Side-chain changes in an antibody Fv against biotin carboxyl carrier protein

The target is a bacterial biotin carboxyl carrier protein, the biotin-bearing component of acetyl-CoA carboxylase. Its site combines a loop rich in proline and acidic residues with neighboring strands.

Target sequence: MSTRTDNLLPVEAVEQLCDLMEERGLAEVEISQGEMSIRIRRAIDATVSAPLLNQSPVDAPTSEHATGDPSEMATGDDVIASPMPGMFYRSAFPEDPPFVQVGETISVGDTICLIEAMKIFNEVQVEFSCQIVEVLVDNVTAVEFGQPLFQVKRI

Starting Fv: VH: EVQLLESGPELVRLGASVKVSCKASGYTFTDHFMYWVKQSHGKSLEWIGYIYPGNSHASYNQKFKGKATLTVDKSSSTAFMHLNSLTSEDSAVYYCARISYDSPSDWLTMYWGQGTSVTVSS VL: DIVMTQAAPSVPVTPGESVSISCRSSKSLLLSRGKIFLYWFLQRPGQSPQLLIYRNSNRVSGVPDRFSGSGSGTAFTLRISKVEAEDVGVYYCMQGLLMTATFGGGTKLDVK

Here is the predicted structure of the unmutated complex.
């Protein structure tokens, strides 16, 4: 009954997509056929993965926790993270002044950076008023989903 | 002393390819975007795209995707634009350009190459 | 897809007079915190383009203060007070929003 192309969601196909994501450094892949779709999103791993013990990691995305001291002052409320994988830009036009500088106070709805994903430039806007403490990523640098971009101080 | 020196005029056949070079000097090549701009005779300027030489990341105007490919050679501080499958509509002057912004002083300056004429003949 | 329109293909002017060159965008160029991503260029005959004004109203270093940019949202003006013979050329507006760029069709300043 089952064939490679006729089987809607075989485990092997999912595993192949995961391998492709790893090979290409993709954070999310979606494949659609007819009304069926498979969307696989890489979990954001900020640090220490458990030493792998498994060669079939399809069971669940592993939730990881940071163990490094350099980011100990950052908490979930103290950072603004990337909403998607892509290329990080600090300005609306190449080499133009950045949207925000360290020390500036910004308001809900203000644009702080762009993320280029699949050749589309996406504005990242803040969801709370804050002051910029540090810019954690250099301009024109690839980022992953959930990667901290700015250290902030909530107001 | 920032200078952008483009390659000389090109006369090329329909359907061929051409590669325009832009040699940069007077600054750290890898730290600044390079723009490419097209100007057909008697027409406005059209942005083609830009490349960041530090990591070779390029972004294109949708109109030029598939037509233009931007690359760099860091060792020679040279940017390249490759145009494929040339048609008469590709006959134009092509400029390389660089923006320089100094955040502490809030100064912005722009530098242009002298332009490269590409003529596509039948 | 932002269309930039310069309705006047040329504007006649006598040296010493003031002139305004208009530009419109199909979409607001205003981003958060009051930033307007509109740029003005001059291309003199036989020369490469040169940037005059960035982000609506900021003069590039070395540009005379007789050039000024203004406007809001979707309507923009380059004003040249006391036009000089060296100001001859084609003036282009450009939008630089969200890492894209689109030029207007240009306005030739026809001096004398």

Binder residues are marked HC (heavy chain) or LC (light chain) and numbered sequentially along each chain; unmarked residues belong to the target. All structures and binding effects here are computed predictions, not experimental findings.

1. Due to LC Asn56→Ala and LC Leu98→Gly, the predicted interaction is undermined relative to the starting design. Glycine keeps the backbone hydrogen bond to target Ala92 but cannot pack against Leu114 and Glu123 as leucine does. That loss probably outweighs small gains nearby, although LC position 56, without a steady contact either way, could act indirectly.

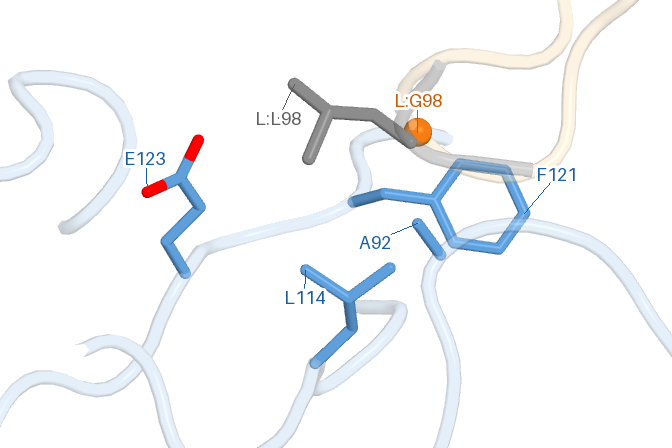
LC Leu98→Gly beside target Ala92, Leu114 and Glu123, with the old side chain gray, the new one orange and target residues blue. Here and below, any dashes link polar atoms that lie close in one sampled model; the discussion ignores those that don't recur across predictions.

2. For HC His57→Glu with LC Lys35→Arg, the computed effect is strongly unfavorable for binding. The histidine rests against Met87 and hydrogen-bonds to Tyr89 and Glu116, while the lysine only grazes Pro98. The variant cannot be placed reliably, but repulsion between the new carboxylate and Glu116 is a plausible cause.

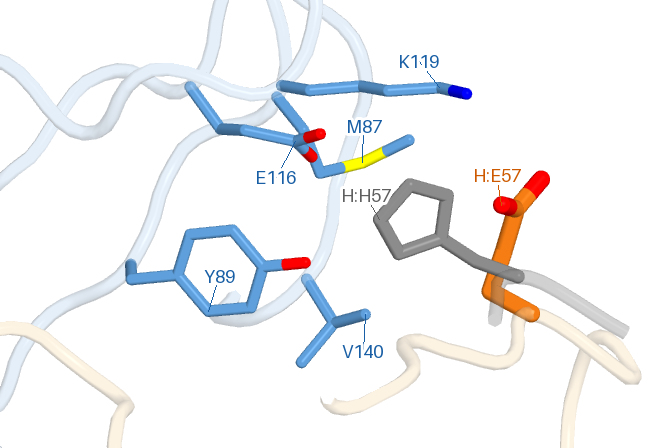
HC His57→Glu with target Met87, Tyr89 and Glu116.

3. Assessed for binding, the HC Ala58→Thr, HC Ile99→Asn variant is predicted to bind far more strongly than the running best. Isoleucine lies against Phe93 and Glu95; asparagine keeps the Glu95 contact and hydrogen-bonds to Asp96 and the Pro94 backbone. An amide appears to suit this polar stretch better than a hydrocarbon. HC position 58 also gains a backbone hydrogen bond to Lys119, and HC Trp47 now meets Phe93 and Pro94, so neither change earns sole credit. Both carry forward.

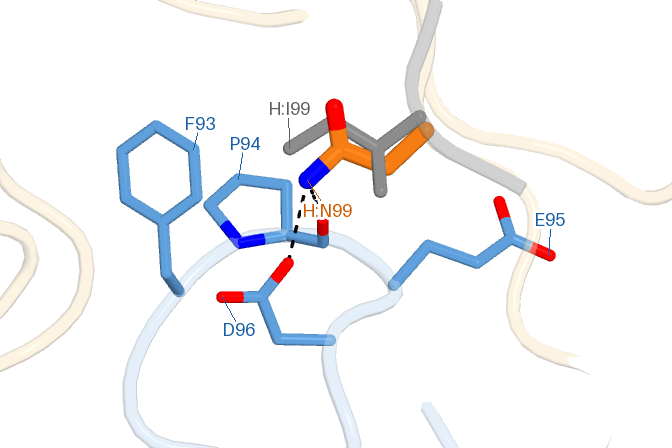
HC Ile99→Asn with target Phe93, Pro94, Glu95 and Asp96.

4. If we introduce HC Ser56→Ala, HC His57→Glu and HC Ser100→Ala, we see much looser predicted binding. No dependable complex emerges. The serines contribute little direct contact in the running best, so suspicion again falls on replacing the histidine with an acid beside Glu116.

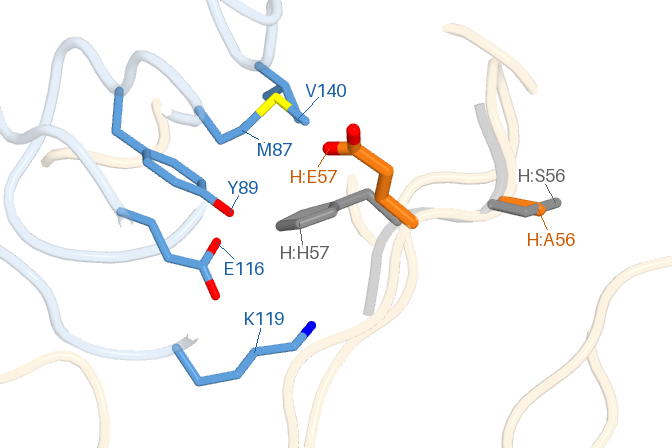
HC His57→Glu and HC Ser56→Ala with target Met87, Tyr89 and Glu116.

5. With HC Ser103→Glu and LC Leu98→Gly, the modelled binder is likely far looser than the running best. The changes remove a serine that hydrogen-bonds to Gln101 and a leucine that covers Leu114 and Glu123. Either loss may matter, as may extra negative charge near an acidic site; the variant's own contacts are uncertain.

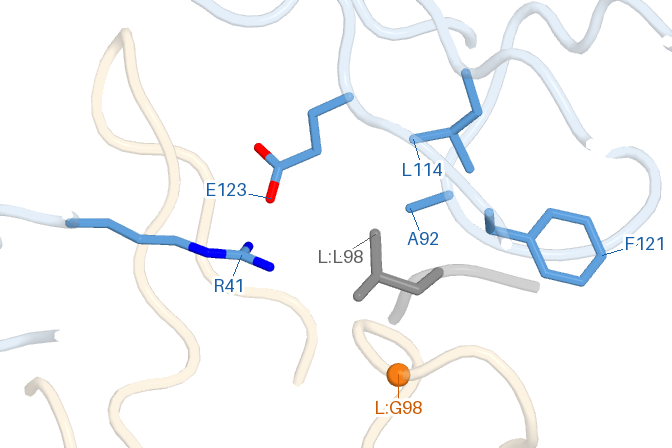
LC Leu98→Gly with target Ala92, Leu114, Phe121 and Glu123.

6. Due to HC Phe33→Ile, HC Tyr52→Leu and LC Lys27→Arg, the computed interaction is severely undermined. In the running best, the phenylalanine spans Tyr89, Pro94, Glu95 and Val140, the tyrosine leans on Val140, and the lysine has no lasting contact. Smaller aliphatic groups may cover this surface poorly, though no trustworthy structure confirms it.

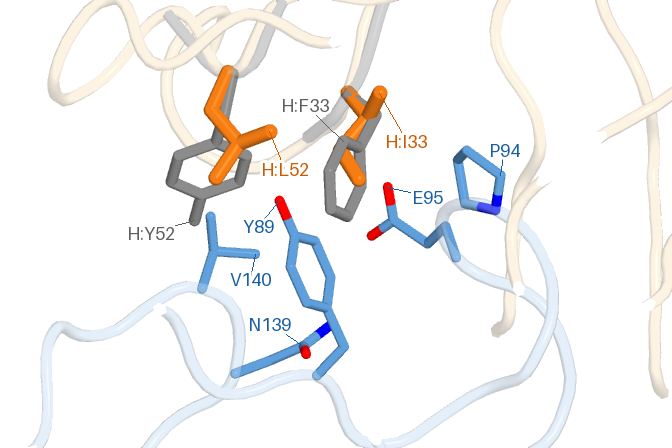
HC Phe33→Ile and HC Tyr52→Leu with target Tyr89, Pro94 and Val140.

7. For HC Pro53→Ala, HC Ser105→Thr and HC Leu108→Ile, the predicted effect is unfavorable for binding. The first two positions make no steady contact before or after. Leucine sits against Asp96 and Pro97, which isoleucine merely brushes, and HC Asn99 loses its hydrogen bond to Asp96. Branching nearer the backbone may spoil the fit, despite a new salt bridge from LC Arg55 to Asp96.

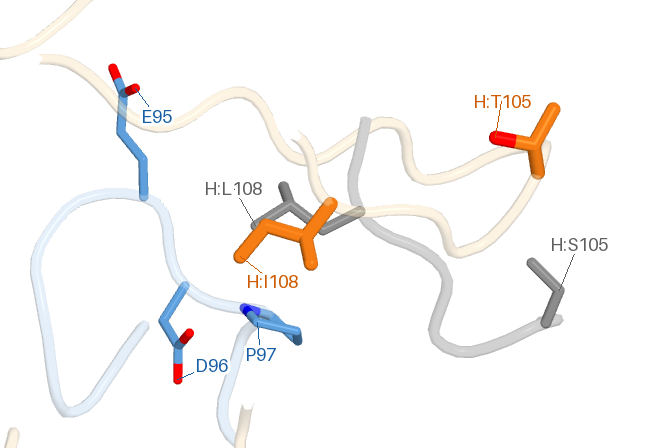
HC Leu108→Ile and HC Ser105→Thr with target Glu95, Asp96 and Pro97.

8. The HC Tyr101→Val, LC Gly96→Asp variant is assessed next and is predicted to bind far less strongly than the running best. The tyrosine lies along Asp96, Pro97 and Pro98 and hydrogen-bonds to Gln101; valine has neither its reach nor its hydroxyl. Aspartate may also crowd Ala92 and Phe93, which glycine just touches. Both explanations are inferences, since the binding geometry is unresolved.

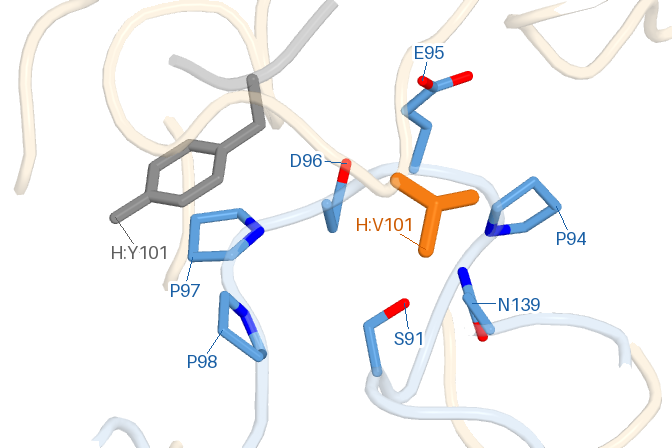
HC Tyr101→Val with target Asp96, Pro97 and Pro98.

9. If we introduce HC Tyr50→Ile, HC Tyr52→Phe and HC His57→Phe, much looser binding is expected. HC position 52 still meets Val140, but isoleucine keeps only Pro94 and gives up Tyr89. HC Phe57 contacts Met87, Tyr89 and Val140 without histidine's hydrogen bonds, and the Fv shifts on the target. Nonpolar contact alone seems insufficient around Tyr89 and Glu116.

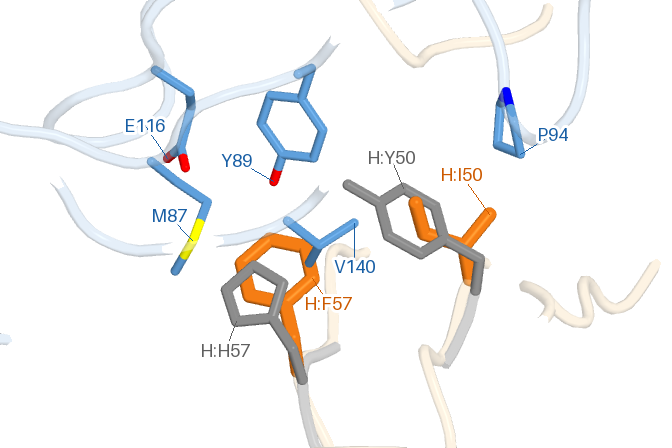
HC His57→Phe and HC Tyr50→Ile with target Met87, Tyr89, Pro94 and Glu116.

10. With HC Asn99→Ser, LC Ser28→Lys and LC Leu97→Asp, the prediction is a binder far looser than the running best. The shorter HC Ser99 only skims the loop, losing the hydrogen bonds to Asp96 and the Pro94 backbone. The two LC positions make little or no contact in either form. Lost hydrogen bonding is the most visible explanation, though the new charges may contribute.

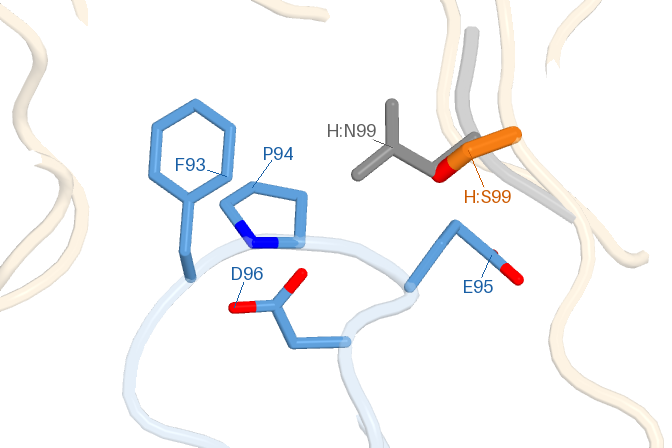
HC Asn99→Ser with target Pro94, Glu95 and Asp96.

11. Due to HC Ser103→Ala and LC Leu98→Asp, the modelled interaction is greatly weakened. Alanine cannot supply serine's hydrogen bond to Gln101, and aspartate would put a negative charge where leucine meets nonpolar Leu114 and acidic Glu123. Either could be costly, but the variant has no credible bound arrangement to inspect.

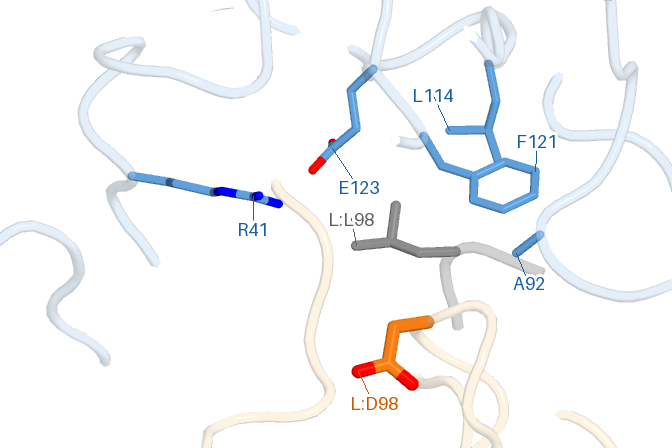
LC Leu98→Asp with target Ala92, Leu114 and Glu123.

12. For HC Tyr50→Met with LC Ser32→Tyr, the expected effect on binding is strongly unfavorable. Methionine retains Pro94 but loses both packing and hydrogen bonding with Tyr89, as isoleucine does in trial 9. LC Tyr32 trades serine's Asp110 contact and hydrogen bond to the Thr111 backbone for packing against Phe99, Thr111 and Glu123. The added bulk apparently fails to repay these losses.

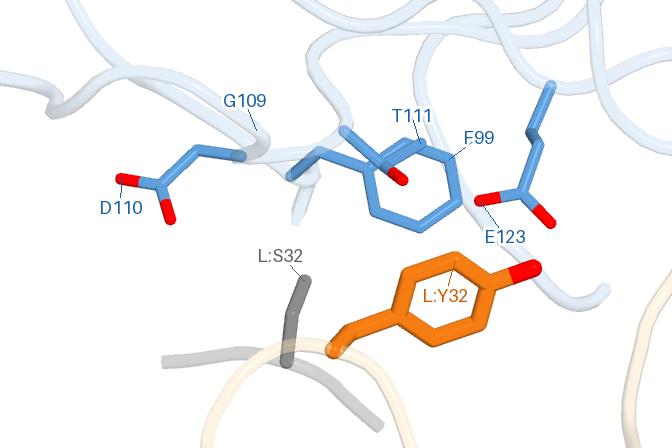
LC Ser32→Tyr with target Phe99, Asp110, Thr111 and Glu123.

13. On assessment, the variant with HC Phe33→Gln, LC Arg55→Trp and LC Leu98→Arg is computed to bind far less strongly than the running best. Polar groups replace the phenylalanine over Pro94 and the leucine over Leu114, while a bulky ring replaces the arginine beside Pro97. Lost hydrophobic packing is plausible, but uncertain placement leaves the cause open.

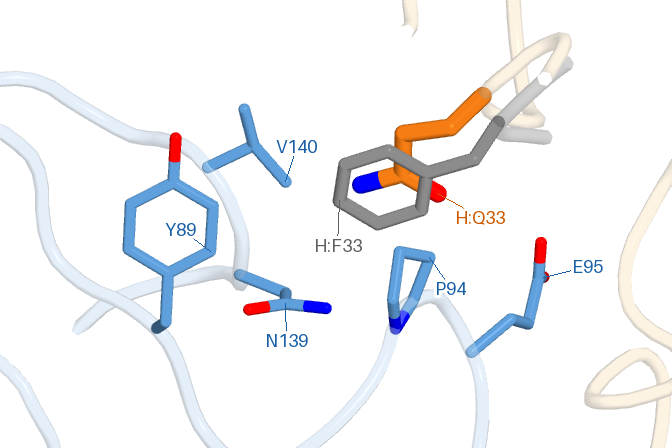
HC Phe33→Gln with target Tyr89, Pro94, Glu95 and Val140.

14. If we introduce HC His57→Pro, LC Lys35→Arg and LC Gly96→Asn, we see much looser modelled binding. Proline cannot reproduce histidine's hydrogen bonds to Tyr89 and Glu116 and may distort its loop. The original LC residues touch the target only lightly, though asparagine could be cramped near Phe93. The new contacts cannot be assigned reliably.

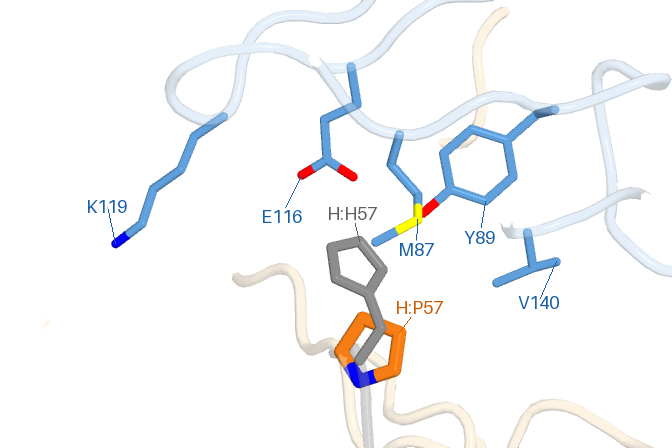
HC His57→Pro with target Met87, Tyr89 and Glu116.

15. With LC Leu30→Val and LC Leu98→Tyr, the binder is predicted to be far looser than the running best. LC position 30 has no stable contact either way. Tyrosine keeps leucine's contacts, adds Phe121 and hydrogen-bonds to Glu123, so local contacts do not explain the result. The larger ring may displace the Fv, which shifts as HC Trp47 leaves Phe93 and Pro94 and HC Tyr50 loses its packing with Tyr89.

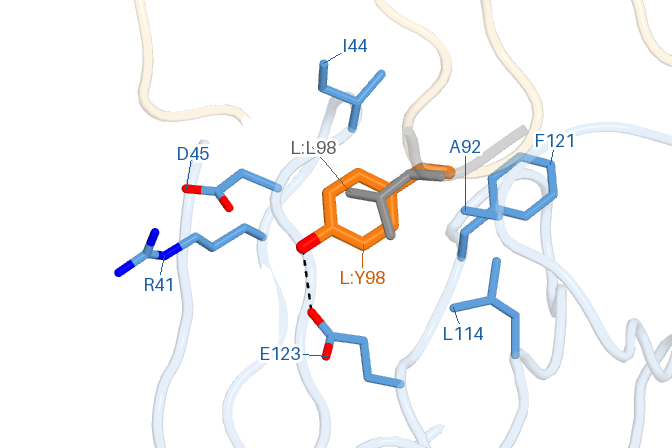
LC Leu98→Tyr with target Ala92, Leu114, Phe121 and Glu123.

16. Due to HC Asp31→Asn, LC Tyr39→Lys and LC Thr100→Phe, the predicted interaction is reinforced. Lysine forms a salt bridge with Asp96 in place of tyrosine's hydrogen bond and packing. HC position 31 still only grazes Glu95, now without a like charge, and LC position 100 remains in light contact with Ala92 and Phe93. Better charge matching is a reasonable inference, but the Fv also shifts and no change is isolated. All three carry forward.

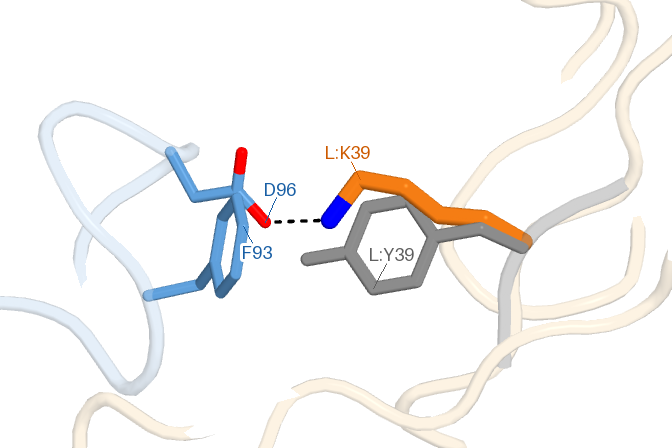
LC Tyr39→Lys with target Phe93 and Asp96.

The overall best is the trial 16 design, predicted to bind far better than the start. It combines HC Asp31→Asn, HC Ala58→Thr, HC Ile99→Asn, LC Tyr39→Lys and LC Thr100→Phe.

Final Fv: VH: EVQLLESGPELVRLGASVKVSCKASGYTFTNHFMYWVKQSHGKSLEWIGYIYPGNSHTSYNQKFKGKATLTVDKSSSTAFMHLNSLTSEDSAVYYCARNSYDSPSDWLTMYWGQGTSVTVSS VL: DIVMTQAAPSVPVTPGESVSISCRSSKSLLLSRGKIFLKWFLQRPGQSPQLLIYRNSNRVSGVPDRFSGSGSGTAFTLRISKVEAEDVGVYYCMQGLLMFATFGGGTKLDVK

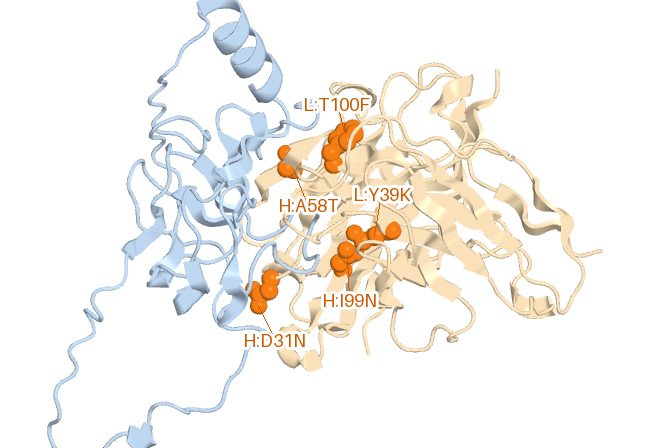
The whole final complex, with the target pale blue, the binder pale orange and side chains that differ from the start as orange spheres.

Because every trial combines changes, preferences at single positions remain inferences. Around target Pro94 to Asp96, the predictions favor hydrogen-bond donors and positive charge, supplied by HC Asn99 and LC Lys39. They favor aromatic rings against the loop's prolines at HC Phe33 and HC Tyr101, and rings that can hydrogen-bond to Tyr89 at HC Tyr50 and HC His57, the latter also reaching Glu116. Leucine appears to fit at LC position 98 and HC position 108, and serine at LC position 32 and HC position 103. The predictions favor avoiding new acids near the target's carboxylates, the loss of these rings or hydrogen bonds, and smaller, bulkier or charged replacements for LC Leu98.